# Fitting a nanobody to a glutaredoxin domain

How do you grip a surface that mixes greasy side chains with polar groups already satisfied by water? That is the problem posed by our target, a glutaredoxin domain-containing protein, where prolines and phenylalanines share a site with hydroxyls and charges. Every structure and binding effect here is computed rather than measured.

Here is the target: MKKVTVYSQPDCPPCTVVKAFLQEYKVEYEEKDIKKDKRARDELINKYQSYSTPTVVIGEEIVTGFDLEKLRKLLNL

And here is the starting nanobody: EVQLVESGGRLVRTGGSLRLSCAASGYTSSNYLDGWFRQAPGKEREVVAAIVSSGSFTWYADSVKGRFTISRDNAKNTVYLQMNSLKPEDTAVYYCARTETEITPGGRTRITDYWGQGTQVTVSS

A model of the two together, with the target as the first chain:
């Protein structure tokens, strides 16, 4: 089972939708708030080369924005 | 490029109902997310409800579940927030927002947020 991490921030409509989608399908995930957690922001930029939220990391794959179809496929839902 | 205009905010009594409208104009992609946010004096802005452009998924904050309903009229390119059983703690400036995603010519995902000007809702005891 691959670890799922969601990089998010406040005032982020697509962040809310992605988290709600994962919760509806009972997918366990760790949330990292890039506004409150500098290490999470640095990790998002430097390790995943992403400058936007939400960014969902599933193993070695990433999904940016609210691409629910890609999330469904990567999570076998 | 997208312009959002909220309307419908006013003073209502506790227990009353109110419907907010957000009219969108300008060019938009086929894949977007509309949401309602609110900000009370001295507090951070919070998300209230959201709906994806397909209509297949809606979300509500726990504080408004069962009382508020988000909906869309595609012909008018307008999103609504029906607010029932209003409480003084619902007093806030309400903003609509639209988030669009598009794939740029270089194959990267671009995420753009558009915000309206806000409309004041005041719920008196």
């Amino acid at each position: 089972m691959k670890k799922v991490t969601v990089y998010s921030q406040p005032d982020c409509p697509p962040c809310t939708v992605v988290k709600a989608f994962l919760q509806e399908y009972k997918v366990e995930y760790e949330e990292k708030d890039i506004k409150k957690d500098k290490r999470a922001r640095d990790e998002l930029i430097n390790k995943y080369q992403s400058y936007s939220t939400p960014t969902v990391v599933i193993g070695e794959e990433i999904v940016t924005g609210f691409d629910l179809e890609k999330l469904r496929k990567l999570l076998n839902l | 490029e997208v312009q959002l205009v909220e309307s419908g905010g006013r003073l209502v009594r506790t227990g009353g109902s109110l419907r907010l409208s957000c009219a969108a104009s300008g060019y938009t992609s086929s894949n977007y997310l509309d949401g309602w946010f609110r900000q009370a004096p001295g507090k951070e802005r919070e998300v209230v409800a959201a709906i994806v452009s397909s209509g297949s998924f809606t979300w509500y904050a726990d504080s408004v579940k069962g009382r508020f309903t988000i909906s869309r009229d595609n012909a008018k390119n307008t999103v609504y927030l029906q607010m029932n059983s209003l409480k003084p703690e619902d007093t806030a400036v309400y903003y609509c927002a639209r988030t669009e995603t598009e794939i740029t010519p270089g194959g990267r995902t671009r995420i753009t947020d558009y915000w309206g000007q806000g409309t004041q809702v005041t719920v008196s005891s």

Residues are numbered sequentially along each chain, with no antibody numbering scheme. Each mutant makes one swap in the baseline, our best binder so far.

1. What happens to predicted binding with T99->W is that it goes up. In CDR3, threonine rests against the target's P14 and F66; tryptophan keeps both and reaches P13, plausibly because a broad aromatic face suits proline rings. The binder also shifts, bringing its T109 against the target's T64. This mutant becomes the baseline.

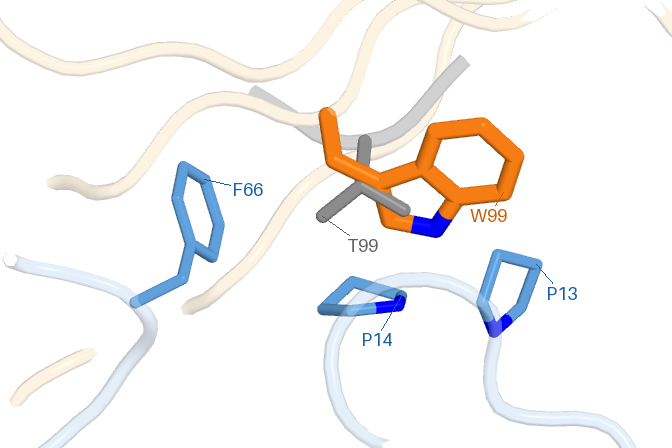
T99->W is shown with the old side chain in gray, the new one in orange, and target residues P13, P14 and F66 in blue. Throughout, dashed lines are the polar contacts of just the one model drawn; some don't hold up in repeat predictions, and the text doesn't count them.

2. When V52->I is modeled, the complex is essentially unaffected. Either side chain at this CDR2 position leans on the target's L68, so the extra carbon finds no new partner. We keep valine.

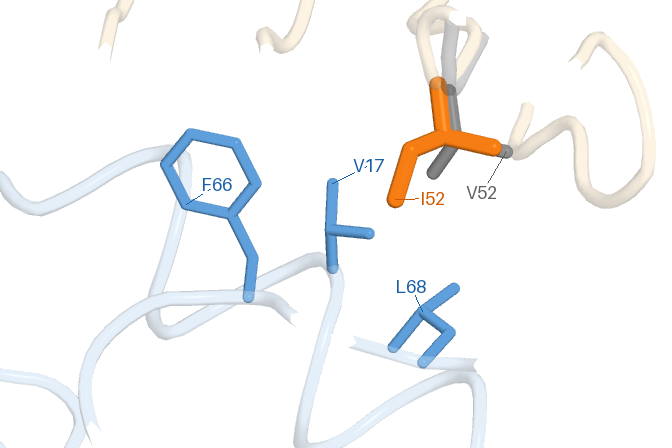
V52->I appears with the target's V17, F66 and L68.

3. Carrying L33->V, the binder is predicted to bind worse than the baseline. Leucine extends from CDR1 to a nonpolar cluster on the target: P14, V17 and F66. Valine retains only F66, and seems too short to span the patch. Leucine stays.

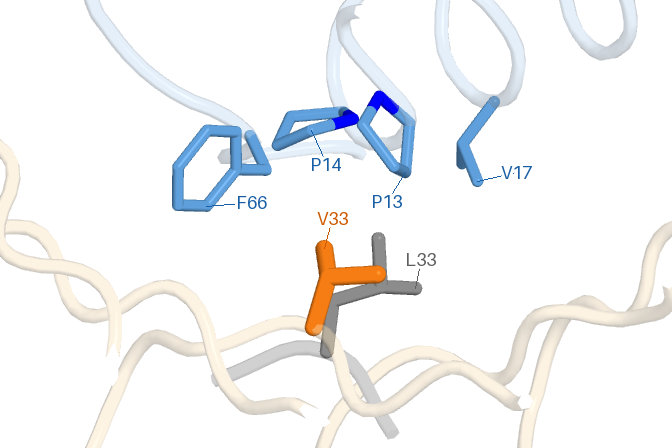
L33->V is drawn with target residues P13, P14, V17 and F66.

4. With I111->L, computed binding holds steady. Isoleucine in CDR3 touches the target's F66, while leucine also meets P14 and G65. The wider reach brings no clear advantage, so the baseline is unchanged.

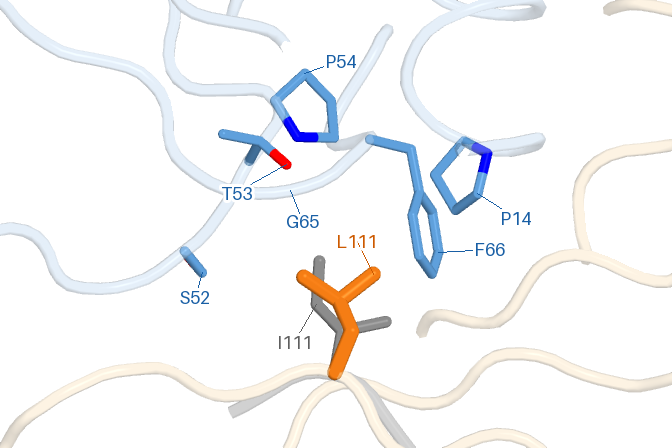
I111->L appears with the target's P14, G65 and F66.

5. Predicted binding to the target under F57->W is impaired. This CDR2 phenylalanine lies against the target's helical residues V17, A20, F21, E24 and L68. Tryptophan keeps much of that, trading the packing on E24 for a hydrogen bond. Perhaps the larger ring fits less comfortably, though the contacts don't settle it. We keep phenylalanine.

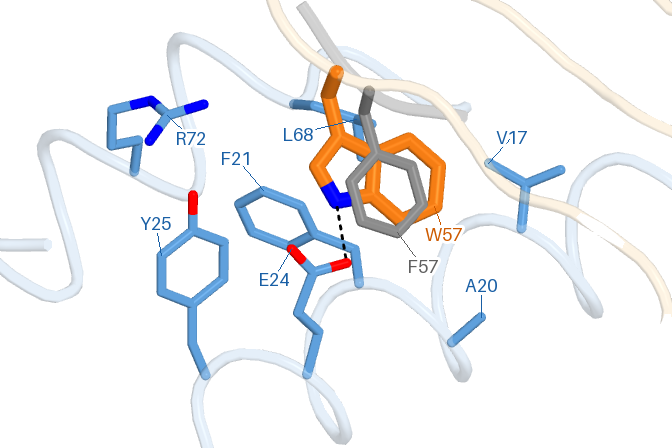
F57->W is shown among target residues V17, A20, F21, E24 and L68.

6. The modeled interface after F57->L is plausibly less stable. Leucine holds on to the target's F21 and L68 but gives up V17, A20 and E24. Being greasy is apparently not enough without the ring's reach, and the swap is dropped.

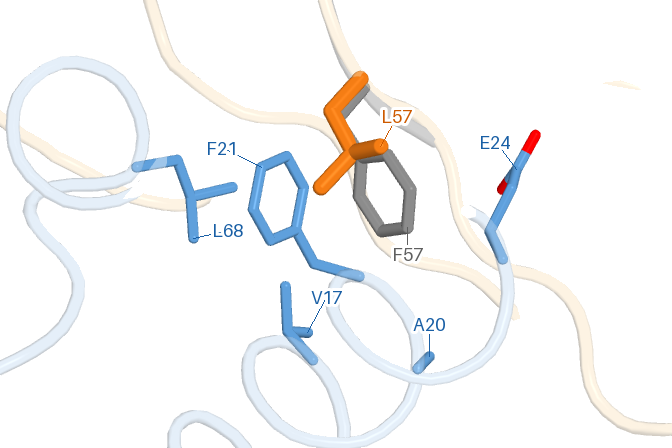
F57->L appears with the target's V17, A20, F21, E24 and L68.

7. What happens with Y32->W is that predicted binding stays put. Both rings only graze the target's F66, which suggests that this CDR1 position is peripheral. Tyrosine remains.

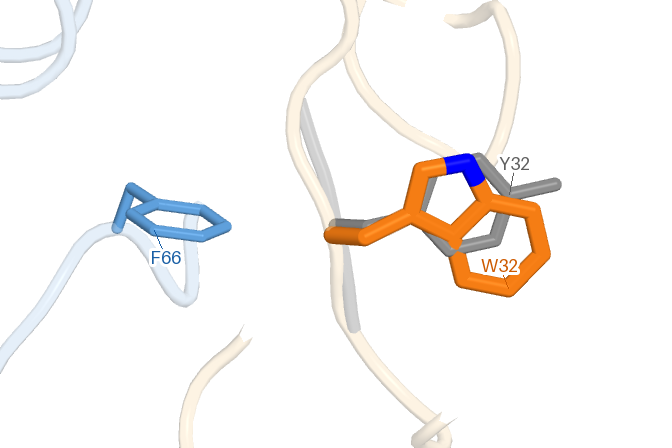
Y32->W is drawn beside the target's F66.

8. When F57->E is modeled, the complex is strongly destabilized. Glutamate forms a salt bridge with the target's R72, and the binder's W59 picks up the target's V17, but of the ring's old partners only L68 remains. An ion pair seems poor payment for so much nonpolar packing, so the baseline stands.

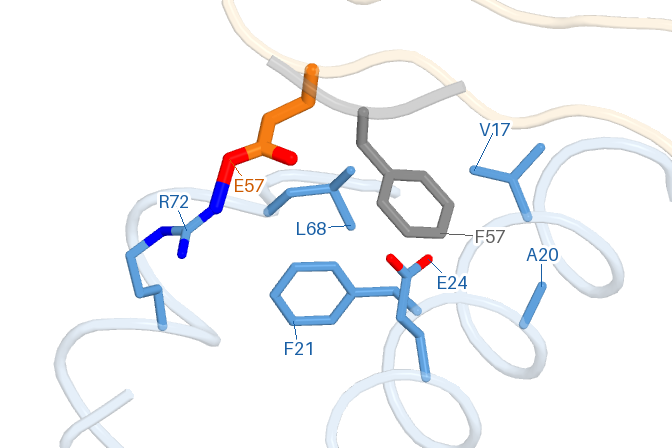
F57->E is shown with target residues V17, A20, F21, L68 and R72.

9. Carrying F57->M, the binder is expected to bind worse than the baseline. Methionine reaches the target's A20 and F21 but loses V17, E24 and L68. A flexible chain probably cannot cover these helices as the flat phenyl ring does. Phenylalanine stays.

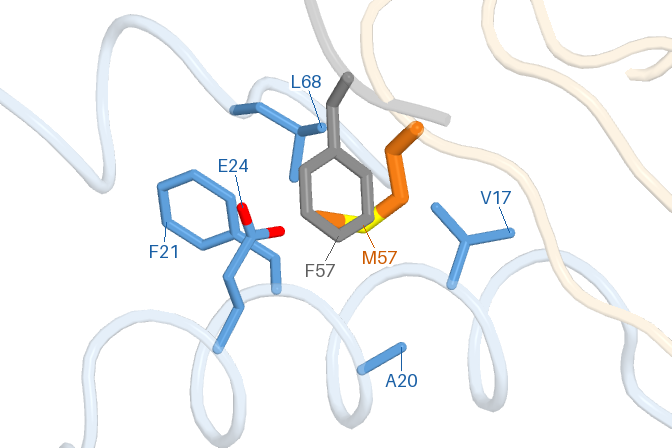
F57->M appears among the target's V17, A20, F21, E24 and L68.

10. With W99->I, predicted binding weakens. Like the original threonine, isoleucine touches the target's P14 and F66 and misses P13; the binder's L33 also loses the target's P14. That supports the idea that covering both prolines matters, and we retain tryptophan.

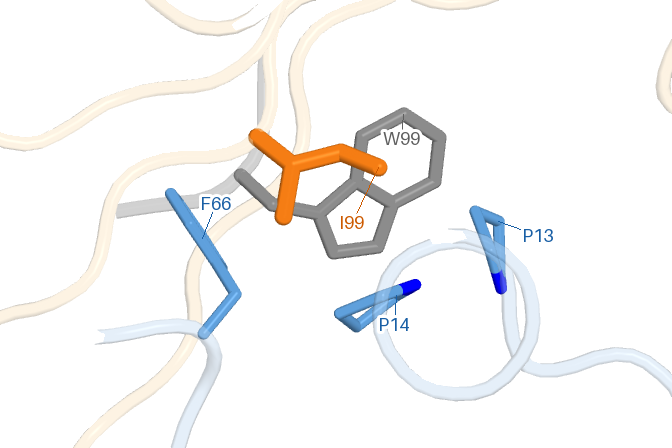
W99->I is drawn with target residues P13, P14 and F66.

11. Under I111->F, computed binding is impaired. The ring keeps the target's F66 and adds S52, T53 and G65, while the binder's W99 comes away from F66. It may be covering polar groups without offering them hydrogen bonds. The baseline stays as it is.

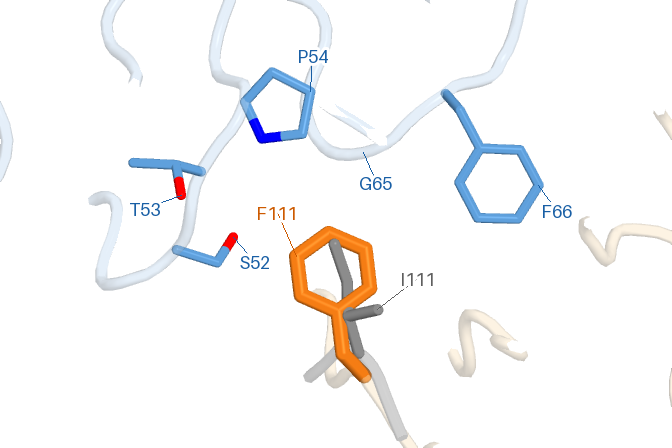
I111->F appears with the target's S52, T53, G65 and F66.

12. The interface after L33->K is predicted to be far less stable. Leucine sits among the target's P14, V17 and F66, whereas the lysine mutant yields no reliable arrangement to inspect. The cost of burying a charge in that greasy patch is a likely cause. We discard the swap.

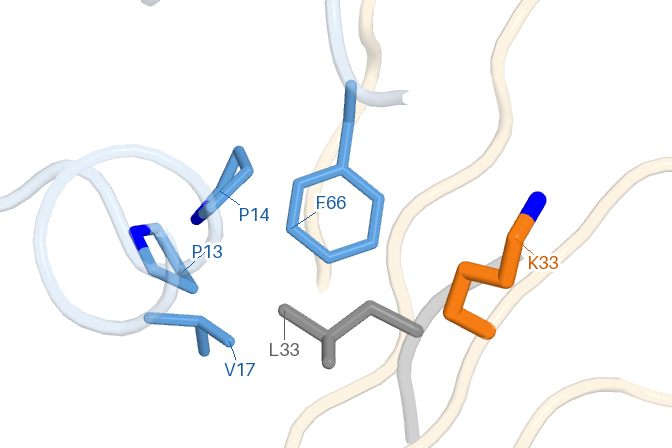
L33->K is shown with target residues P13, P14, V17 and F66.

13. What happens to modeled binding with L33->Y is that it goes down. Tyrosine keeps only the target's F66, and the binder repositions. Its framework F37 gains the target's T16 and V17, and its V47 gains T16, but its V52 leaves the target's L68 and its F57 leaves V17 and A20. Tyrosine may be too bulky here, so leucine stays.

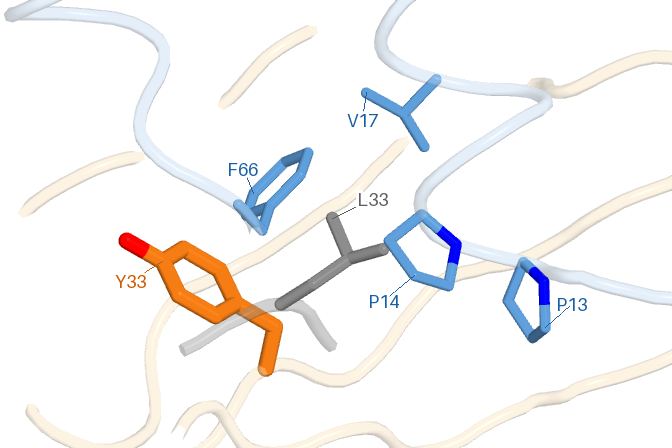
L33->Y appears with the target's P13, P14, V17 and F66.

14. When I111->V is modeled, the complex is destabilized. Valine touches the target's F66 just as isoleucine does, so the contacts don't explain the loss. The swap is not kept.

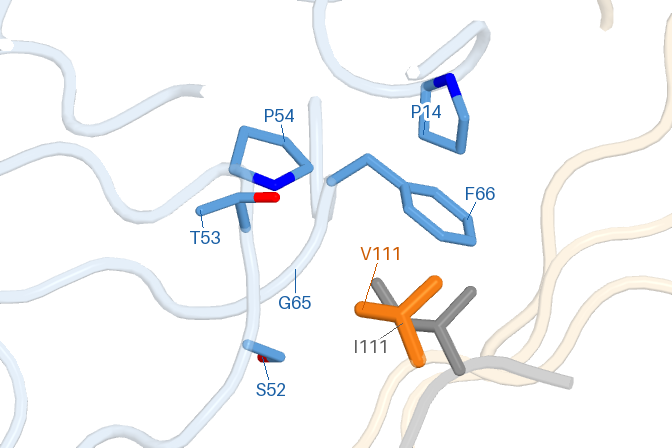
I111->V is drawn with target residues P14, G65 and F66.

15. Carrying W59->G, the binder is predicted to bind far worse than the baseline. This CDR2 tryptophan covers the target's T16 and A20; with glycine, the binder cannot be placed with confidence. Removing the side chain presumably costs that packing and may loosen CDR2 itself. We keep tryptophan.

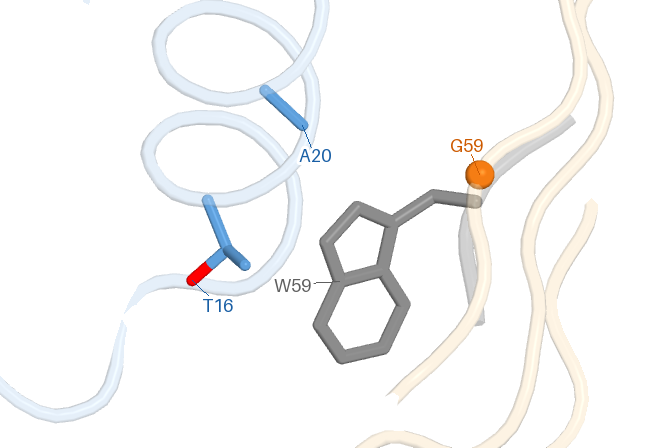
W59->G is shown beside the target's T16 and A20.

16. With I111->D, predicted binding improves greatly. Where isoleucine touches the target's F66, aspartate settles against the target's S52, hydrogen bonding to it and to the backbone of T53. Elsewhere, the binder's V52 gains the target's F66, and its T101 meets G65 and bonds to the F66 backbone. In exchange, the binder's W99 leaves F66, and its T109 loses both packing and a hydrogen bond with the target's T64. A short carboxylate seems to give this polar loop the acceptors that none of the nonpolar side chains can supply. This mutant becomes the baseline.

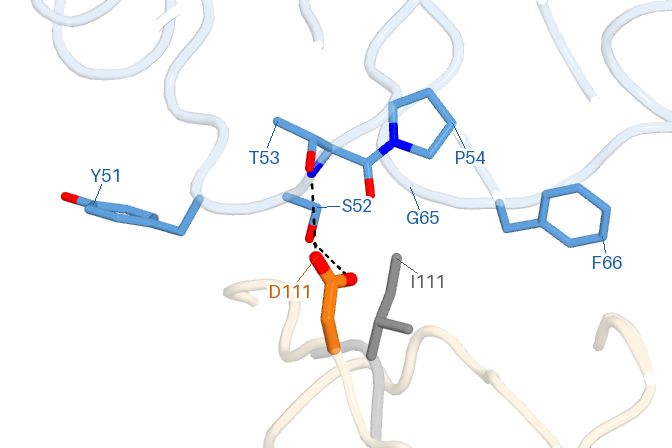
I111->D appears with target residues S52, T53, G65 and F66.

17. Predicted binding under T101->R is severely impaired. This CDR3 threonine lies on the target's G65 and bonds to the F66 backbone; arginine instead lies on T64, bonding to its side chain and backbone. The binder's W99 regains the target's F66, but its V52 loses that contact, and its D111 loses both its packing on the target's S52 and its bond to T53. The long side chain probably disrupts a close polar fit. Threonine stays.

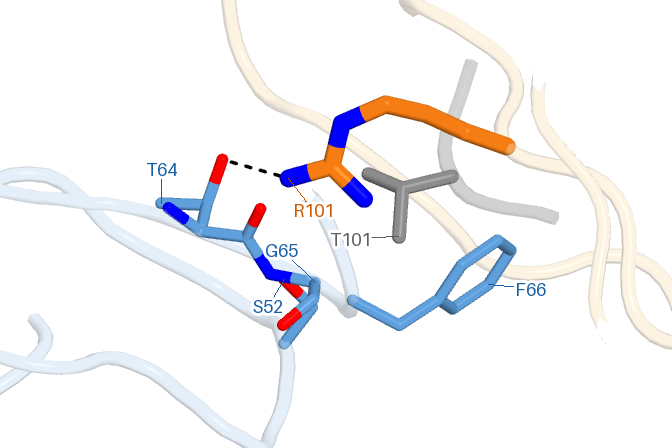
T101->R is drawn with the target's S52, T64, G65 and F66.

18. The modeled interface after R108->K is plausibly as stable as before. Both CDR3 side chains lie against the target's Y51, but only arginine hydrogen bonds to it, so that bond appears to contribute little. We keep arginine.

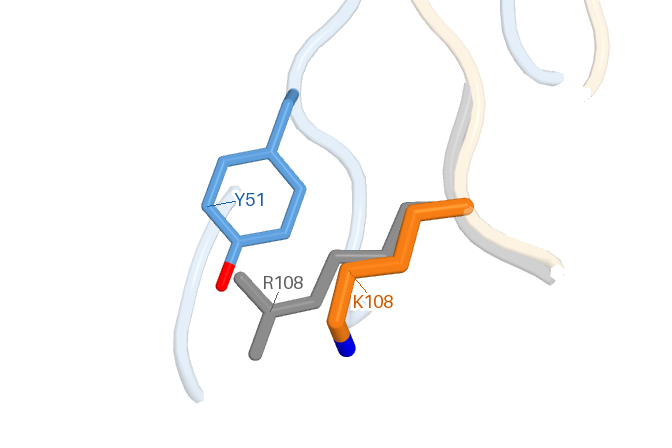
R108->K is shown beside the target's Y51.

19. What happens with S54->N is that predicted binding drops sharply. Serine in CDR2 nestles against the target's E69 and hydrogen bonds to it, whereas asparagine hardly makes contact. Both can donate a hydrogen bond, so size and geometry are the likely difference. Serine stays.

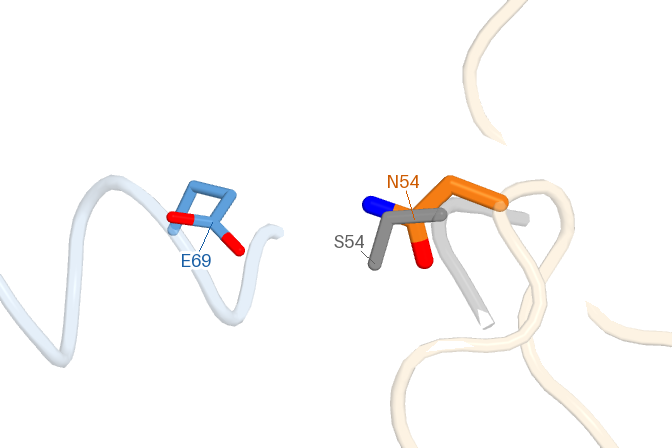
S54->N appears beside the target's E69.

The best design overall carries T99->W + I111->D. It is predicted to bind far better than the starting nanobody, and its interface is modeled with confidence.

Here is its sequence: EVQLVESGGRLVRTGGSLRLSCAASGYTSSNYLDGWFRQAPGKEREVVAAIVSSGSFTWYADSVKGRFTISRDNAKNTVYLQMNSLKPEDTAVYYCARWETEITPGGRTRDTDYWGQGTQVTVSS

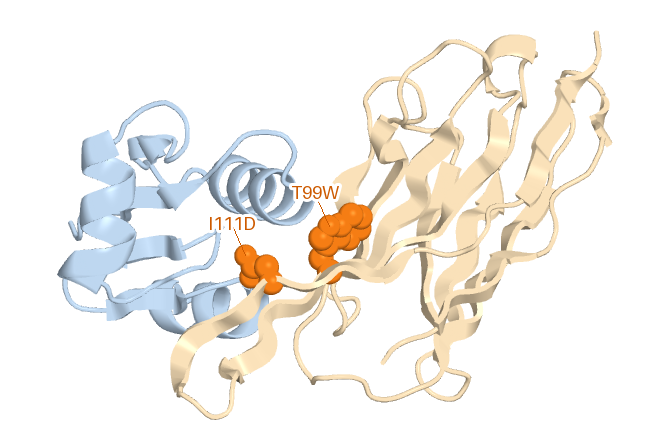
The whole final complex shows the target in pale blue and the binder in pale orange, with the side chains from T99->W + I111->D as orange spheres.

So what does this target want from a binder? On its nonpolar surface, the predictions favor hydrophobic side chains of a particular size. That means leucine at binder position 33 for the target's P14, V17 and F66, phenylalanine at 57 across the helices, and tryptophan at 99 over the prolines. They also favor keeping the binder's W59 against the target's T16.

Along the polar parts, they favor short hydrogen-bonding side chains: the binder's D111 for the target's S52 and T53, its T101 for the F66 backbone, and its S54 for E69. Binder positions 32, 52 and 108 each tolerate the conservative swap tried.

The predictions argue against the charged swaps at binder positions 33 and 57, against shrinking or enlarging either residue, against stripping the rings from 59 or 99, and against lengthening 54 or 101. A new hydrogen bond or salt bridge has to be weighed against the contacts it displaces.